Client: The target is a BON domain-containing protein from unclassified Rubrivirga: MSVSAQVLGYGLPHAIRALVERHQVARAKTTSDLSLARRLRDSVRASDLAVKGLTVYVHDGAVSLYGTVPGTTDRERVLSIVTTIPGVRRIVDHLRLADA

The starting antibody Fv, numbered sequentially along each chain, is: VH: EVKLVESGGGLVKPGGSLKLSCAASGFTIKKEHMSWVRQTADKRLEWVASILNEVNIQYSGSVKGRFTISRDIARNILYLQMSSLRSEDTAMYYCARGYNYSFAYDHWGQGTLVTVSS VL: DVVVTQTPLSLPVSLGDQASISCRSSEVLDPSDGIILLEWYLQKPGQSPKLLIYKASERFPGVPDRFSGSGSGTDFTLKISRVEAEDLGVYYCFDTSSSDPKFGGGTKLEIK

Folding the sequences together gives this model.
Amino acid sequence: MSVSAQVLGYGLPHAIRALVERHQVARAKTTSDLSLARRLRDSVRASDLAVKGLTVYVHDGAVSLYGTVPGTTDRERVLSIVTTIPGVRRIVDHLRLADA
Amino acid sequence: EVKLVESGGGLVKPGGSLKLSCAASGFTIKKEHMSWVRQTADKRLEWVASILNEVNIQYSGSVKGRFTISRDIARNILYLQMSSLRSEDTAMYYCARGYNYSFAYDHWGQGTLVTVSS
Amino acid sequence: DVVVTQTPLSLPVSLGDQASISCRSSEVLDPSDGIILLEWYLQKPGQSPKLLIYKASERFPGVPDRFSGSGSGTDFTLKISRVEAEDLGVYYCFDTSSSDPKFGGGTKLEIK
């Protein structure tokens, strides 16, 4: 649920303000991860890469990639495209080779 | 053969600056996740900074604002510009390469020693 | 900030013993999509660290099968089924699940 909690600061006990601030930070981080995941999926699709069943998860800029590629060159091309997107801190490679 | 060779360490006074270099051979750093990791005298390891490319750079909280990671693609060299050095920055500084753009470091150099002492 | 605690600090063994080294993170390494970002390294005397295990349980190519990693949540373990002389040194876990990755303090595996 989206809440405009940034105006809750005055008149509240310190512990409640701290809790609200932590929830706002967590929500902003989740939104940033979802936006990055969408941009990653869009970039891979636009590049017409040979990857089947691409699934992208993002947690705090760590990008997990699942899917199947024909070979190691195709894996490298997918990984290389992903690194060009701002906000990628590291990659967790779960791509499989087609014969694996 | 993949090889990483750090250099540029030395003795420096608090508040001083040093620039570390890591010469890479056997691969191109342009397409790699490169990091600096330091080891203090008590053998603790600390991640310092990482670069995937010029739009994806990260720093540990302990060095942010004081250190700058960069690279020279043409010469295949990774750099760490250190400024406002403190005694707690005294360490062996390693250059490391991340397996498949990760923080799983499959290659390390031998390190270069930085000593910050008055 | 994430705090990563290794135990024991020193682990004396005889060659051929099983050894077990613990790594605990102050935050849960959330596996909601199967991502467990924890690595194990061995640093032999006078050498740089070497990667043993990544993703908590996957052996890096060339690492002997006597090394195994396991765990979930906040608690992870590196096991060596039969310690050999080449296994002596300091073991580190590395929690890379957050934006500020943290190493454990190290566990020295040594002959008793």

Consultant: Every structure and outcome here is predicted by computation rather than measured.

Client: How does heavy-chain Q58N, in CDR-H2, fare?

Consultant: It is expected to help, and becomes the parent sequence. Glutamine lies against target R89 and hydrogen-bonds to its backbone. Asparagine also touches and hydrogen-bonds to R89, so the gain may come from a shorter amide fitting the space more neatly.

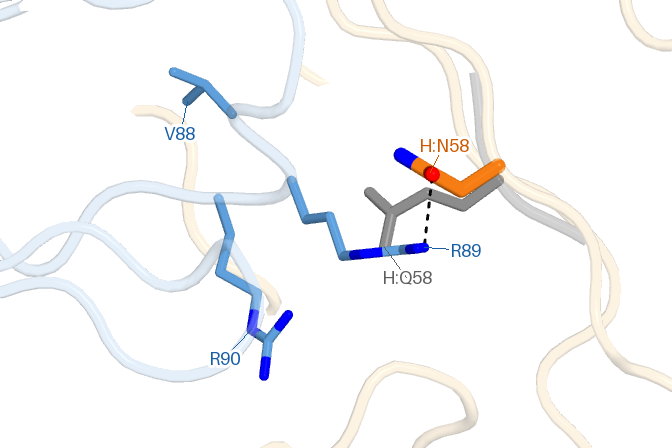
Heavy-chain Q58N beside target V88, R89 and R90, with the old side chain gray, the new one orange and target residues blue. These views use one predicted model apiece and draw its polar contacts as dashes; the text goes by what most predictions agree on, which may be fewer bonds.

Client: What about heavy-chain L52Q, in the same loop?

Consultant: The calculation strongly disfavors it. Leucine rests against target V88, whereas the glutamine variant has no reliable placement on the target. A polar amide is probably a poor partner for that hydrophobic valine.

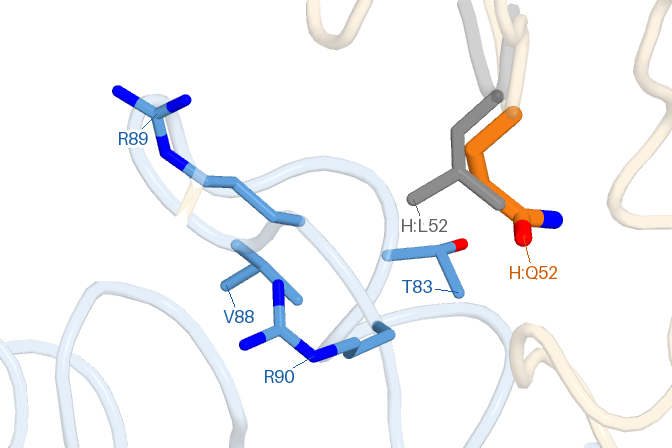
Heavy-chain L52Q with target T83, V88, R89 and R90.

Client: And light-chain D33I, in CDR-L1?

Consultant: It is about level by the score, so the parent sequence stays. Both side chains lie against target Y57. The variant adds backbone hydrogen bonds from light-chain I33 to target S64 and light-chain G34 to target H94, without a net benefit. The negative charge seems dispensable here.

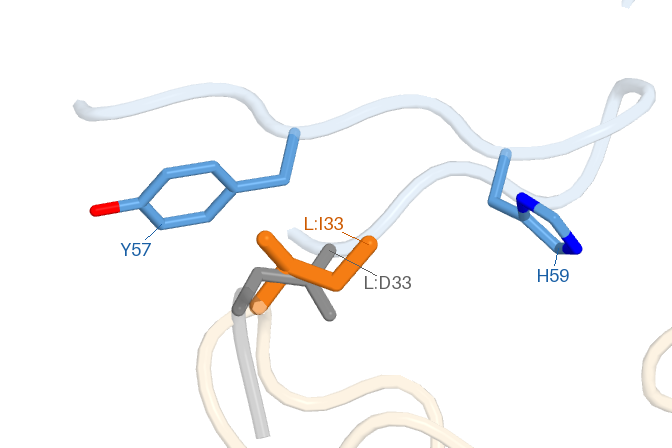
Light-chain D33I near target Y57 and H59.

Client: What does heavy-chain N58R do?

Consultant: It is expected to hurt badly. Asparagine hydrogen-bonds to target R89, but with arginine no dependable complex emerges. A long, positive side chain next to that target arginine plausibly brings both crowding and repulsion.

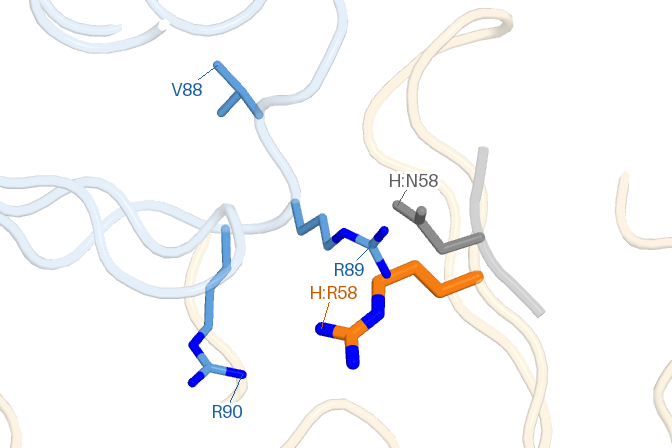
Heavy-chain N58R alongside target V88, R89 and R90.

Client: How about heavy-chain S102T, in CDR-H3?

Consultant: That variant is far inferior by the score. Serine only grazes target R90 and I91, yet threonine leaves the docking uncertain. Those faint contacts do not explain why an added methyl group costs so much.

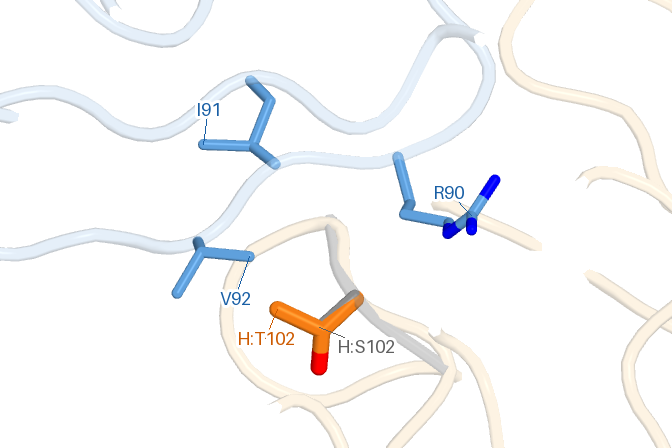
Heavy-chain S102T, overlaid on the parent's pose, with target R90, I91 and V92.

Client: What happens with heavy-chain V55L, in CDR-H2?

Consultant: The calculation disfavors it. Valine sits against the ring of target P86, while leucine merely brushes target T84, P86 and G87. Heavy-chain N100 gains a hydrogen bond to target R75, but heavy-chain Y101 loses one to target E76. The compact valine appears to fit better.

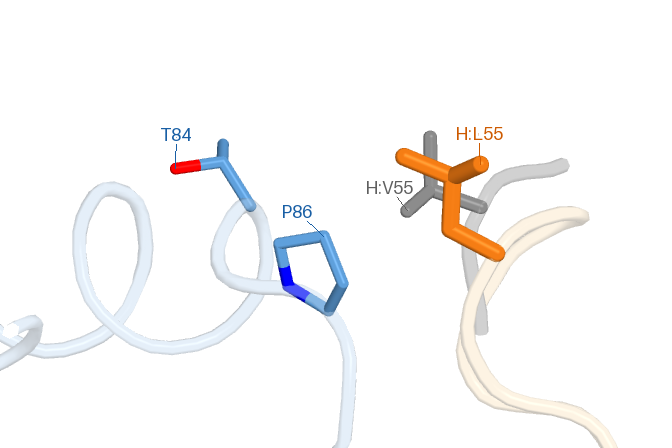
Heavy-chain V55L next to target T84 and P86.

Client: And heavy-chain S102A?

Consultant: It is strongly disfavored by the calculation. Serine's glancing contact with target R90 and I91 gives way to a complex that cannot be placed with confidence. Losing the hydroxyl cannot be the whole story at this position, since threonine keeps one and also fares poorly.

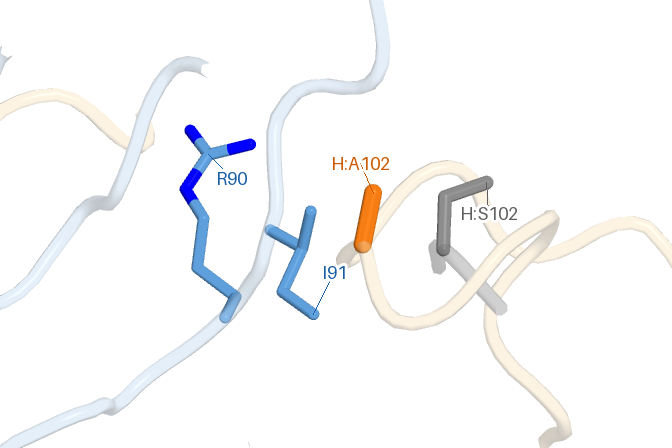
Heavy-chain S102A with target R90 and I91.

Client: Where does light-chain I35H, in CDR-L1, come out?

Consultant: Roughly even, and the parent sequence keeps isoleucine. Isoleucine leans on target S64; histidine hydrogen-bonds to that serine and lies against target H59. This looks like an equal trade at a spot that accepts some polarity.

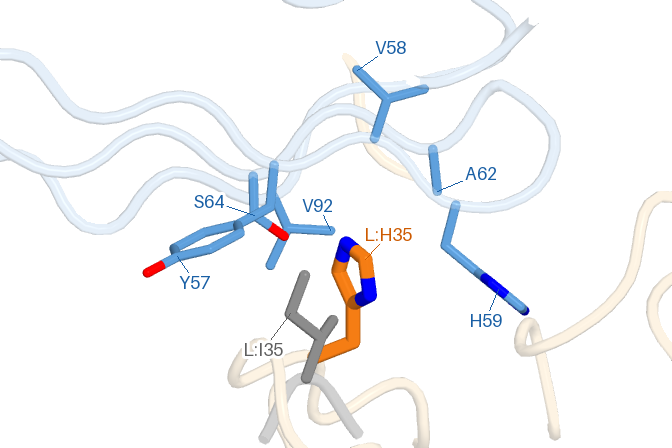
Light-chain I35H among target Y57, V58, H59, A62, S64 and V92.

Client: What about heavy-chain S102W?

Consultant: By the score it is far inferior. Where serine lightly touches target R90 and I91, tryptophan yields no trustworthy arrangement. Its bulk may be hard to accommodate, although size alone cannot account for the alanine result.

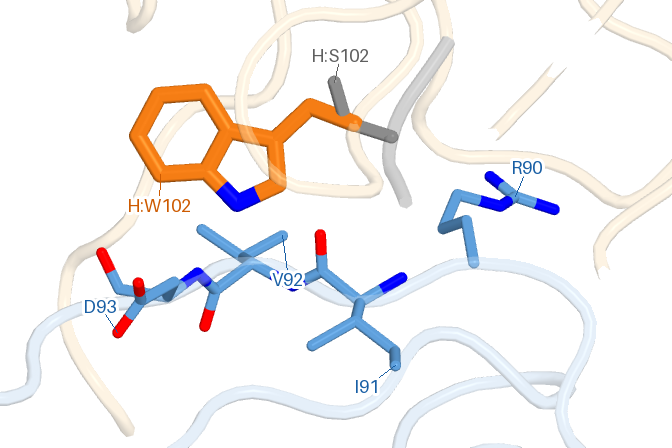
Heavy-chain S102W near target R90, I91, V92 and D93.

Client: How does light-chain L29H, in CDR-L1, compare?

Consultant: The calculation favors it, and it joins heavy-chain Q58N in the parent sequence. Leucine has no consistent target contact, and histidine only skims target R27. Nearby, however, light-chain V28, D33 and G34 gain backbone hydrogen bonds to target R27, S64 and H94, respectively. The benefit may be indirect, through how the loop sits. Similar bonds to S64 and H94 accompany the neutral light-chain D33I, so the approach to R27 may be what matters.

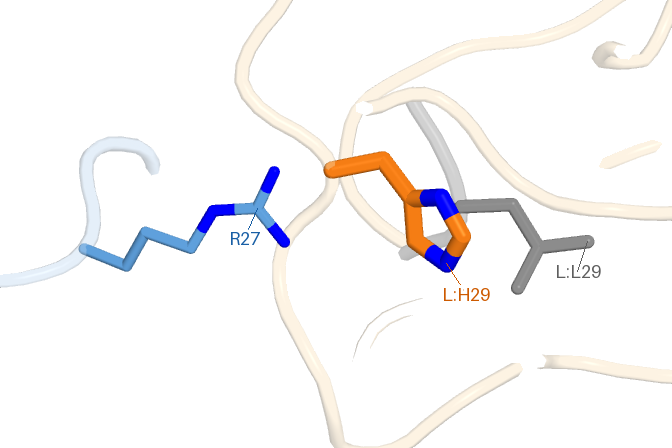
Light-chain L29H beside target R27.

Client: And light-chain L37F, further along that loop?

Consultant: It is expected to hurt a great deal. Leucine contacts target V92, and phenylalanine reaches target A62 as well. But light-chain I35 loses its packing against target A62 and S64, and light-chain D33 its backbone bond to S64. The ring seems to displace its neighbors.

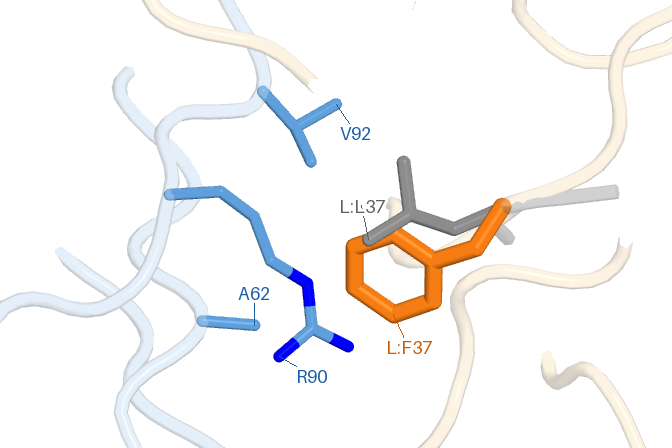
Light-chain L37F with target A62, R90 and V92.

Client: What comes of light-chain G34A, also in CDR-L1?

Consultant: The variant is far inferior by the score. Glycine makes a backbone hydrogen bond to target H94; alanine instead presses against target Y57 and Y66. Some packing appears elsewhere, but light-chain V28 loses its bond to target R27, light-chain D33 leaves Y57, and heavy-chain L52 leaves target R89. The loop probably needs glycine's small size or backbone freedom.

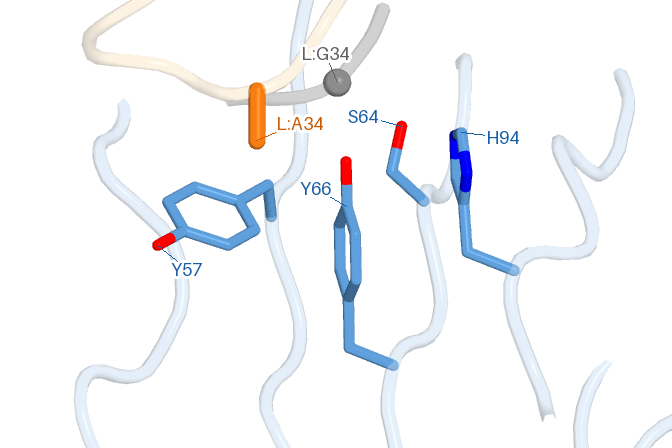
Light-chain G34A among target Y57, S64, Y66 and H94.

Client: How about light-chain I35W?

Consultant: It is disfavored by the calculation. In the current parent sequence, isoleucine nestles against target V58, H59, A62 and S64, with a backbone hydrogen bond to target R27. Tryptophan gives up S64 and R27. Light-chain V28 also loses its R27 bond, though light-chain G34 gains one to target Y66. The large ring likely shifts the loop.

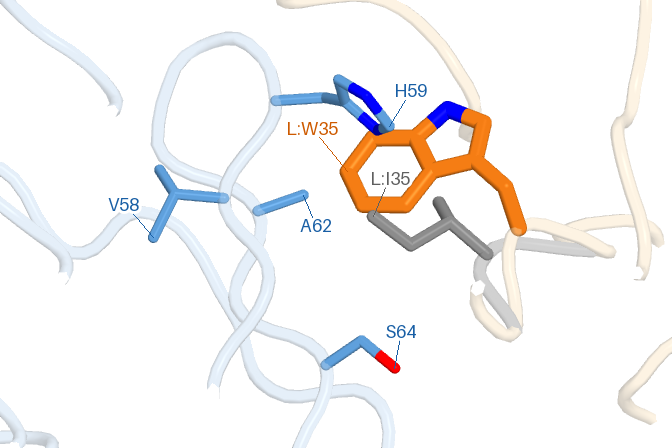
Light-chain I35W with target V58, H59, A62 and S64, the parent binder overlaid on the variant's pose.

Client: And heavy-chain V55M?

Consultant: That change is expected to hurt. Valine's packing against target P86 dwindles to a light touch with methionine, and heavy-chain N56 stops packing against target V88. As with leucine, a longer hydrophobic side chain seems no substitute for valine's shape.

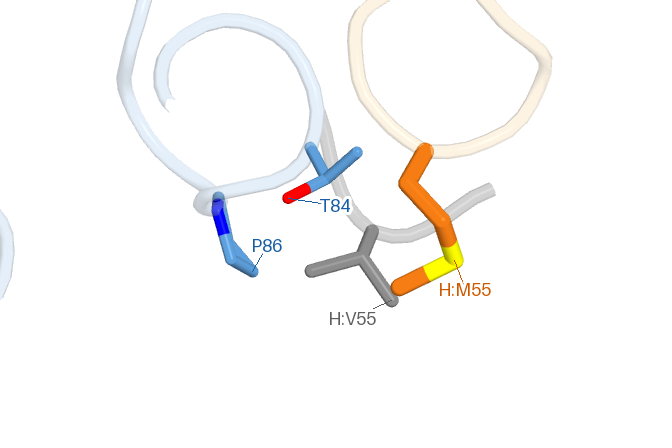
Heavy-chain V55M near target T84 and P86.

Client: What does heavy-chain Y101R, in CDR-H3, do?

Consultant: It is inferior by the score. Tyrosine hydrogen-bonds to target E76 and spreads across target E76, L79, T83 and I91. Arginine forms a salt bridge with E76 and keeps the L79 and I91 contacts, including the backbone pairing with I91. However, it loses T83, and heavy-chain N100 loses its hydrogen bond to target D93. The charge pair apparently cannot replace the ring's broad fit.

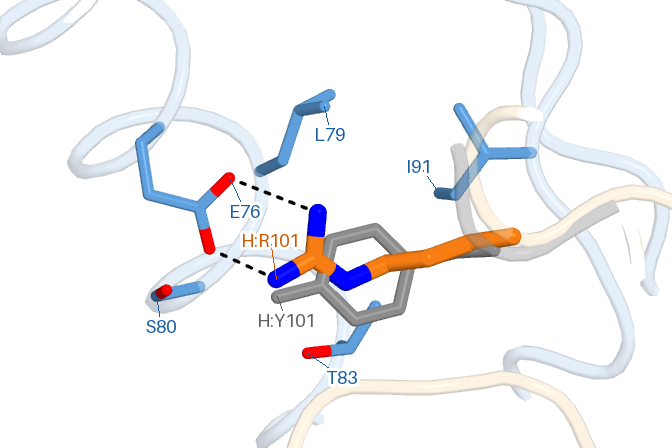
Heavy-chain Y101R with target E76, L79, S80, T83 and I91.

Client: How does heavy-chain L52G fare?

Consultant: The calculation disfavors it heavily. Leucine lies against target V88 and R89, while glycine makes no lasting contact and the antibody docks differently. Together with the glutamine result, this suggests that hydrophobic bulk here helps set the orientation.

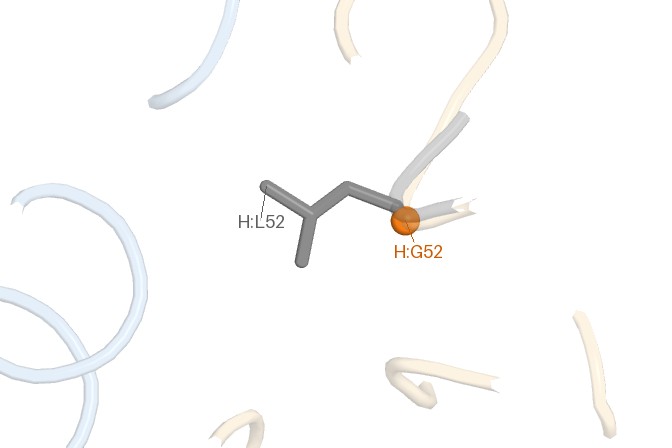
Heavy-chain L52G, the parent binder overlaid on the variant's pose, with no target residue near enough to draw.

Client: What about light-chain S99D, in CDR-L3?

Consultant: It is expected to hurt. Serine hydrogen-bonds to target D60 through both backbone and side chain, and touches target R89. Aspartate retains only the R89 contact, probably because its negative charge repels D60.

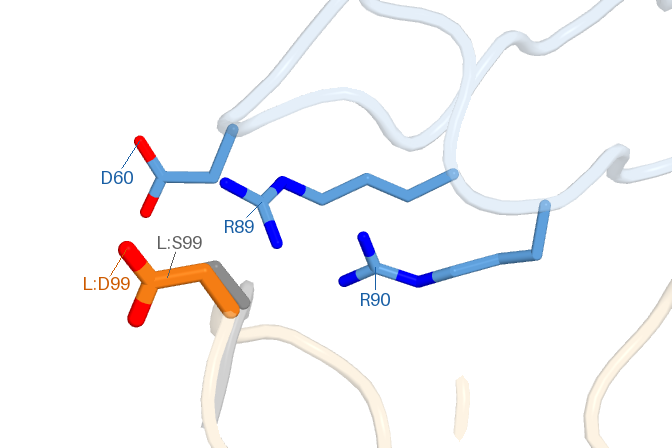
Light-chain S99D beside target D60, R89 and R90.

Client: And heavy-chain S102D?

Consultant: It is superior by the score and enters the parent sequence. Serine's faint contact with target R90 and I91 is replaced by a salt bridge to R90. That arginine also gains packing from light-chain L37 and a hydrogen bond from light-chain T96. Light-chain S97 and S98 lose their backbone bonds to it, and light-chain I35 loses contact with target A62. A complementary charge, which threonine, alanine and tryptophan all lack, plausibly outweighs those losses.

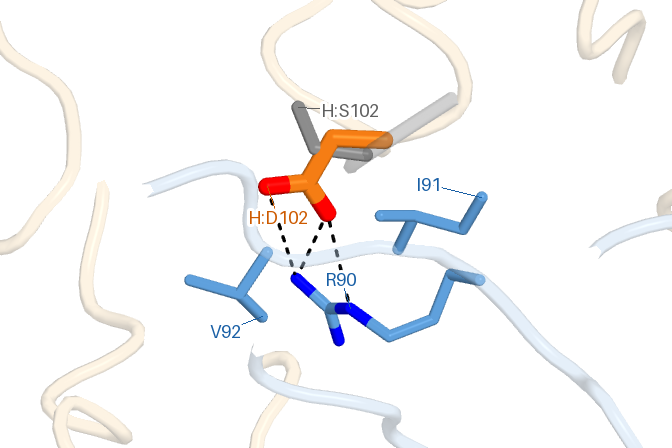
Heavy-chain S102D with target R90, I91 and V92.

Client: Which design is best overall?

Consultant: The one carrying heavy-chain Q58N, light-chain L29H and heavy-chain S102D. It is far superior to the start by the score, and its interface is predicted with confidence. Its sequence is: VH: EVKLVESGGGLVKPGGSLKLSCAASGFTIKKEHMSWVRQTADKRLEWVASILNEVNINYSGSVKGRFTISRDIARNILYLQMSSLRSEDTAMYYCARGYNYDFAYDHWGQGTLVTVSS VL: DVVVTQTPLSLPVSLGDQASISCRSSEVHDPSDGIILLEWYLQKPGQSPKLLIYKASERFPGVPDRFSGSGSGTDFTLKISRVEAEDLGVYYCFDTSSSDPKFGGGTKLEIK

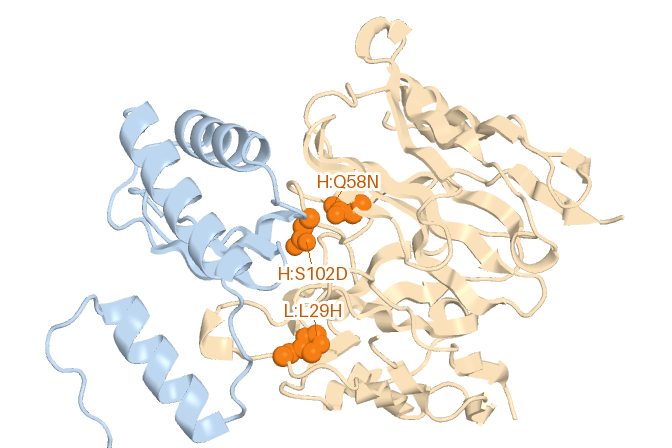
The whole final complex, with the target pale blue, the binder pale orange and side chains that differ from the start as orange spheres.

Client: So what does this target want from a binder?

Consultant: The predictions favor a close fit around the target stretch from P86 to H94. On the heavy-chain side, that means hydrophobic L52 against target V88, compact V55 against target P86, the short amide of N58 at target R89, and acidic D102 paired with target R90. Aromatic heavy-chain Y101 spans the target's helix and I91. Heavy-chain N53 and N56 hydrogen-bond to the target backbone and heavy-chain F103 lies against R90, though no variant tests them.

On the light-chain side, the predictions favor H29 near target R27, glycine at 34, leucine at 37 against target V92, and the hydroxyl of S99 at target D60. There is some latitude at light-chain 33, which accepts isoleucine, and 35, which accepts histidine.

They disfavor like charges beside target R89 or D60, glutamine or glycine at heavy-chain 52, longer side chains at heavy-chain 55, arginine at heavy-chain 101, and threonine, alanine or tryptophan at heavy-chain 102. They also disfavor the added bulk of light-chain G34A, I35W and L37F, where new contacts come at the expense of those their neighbors already make.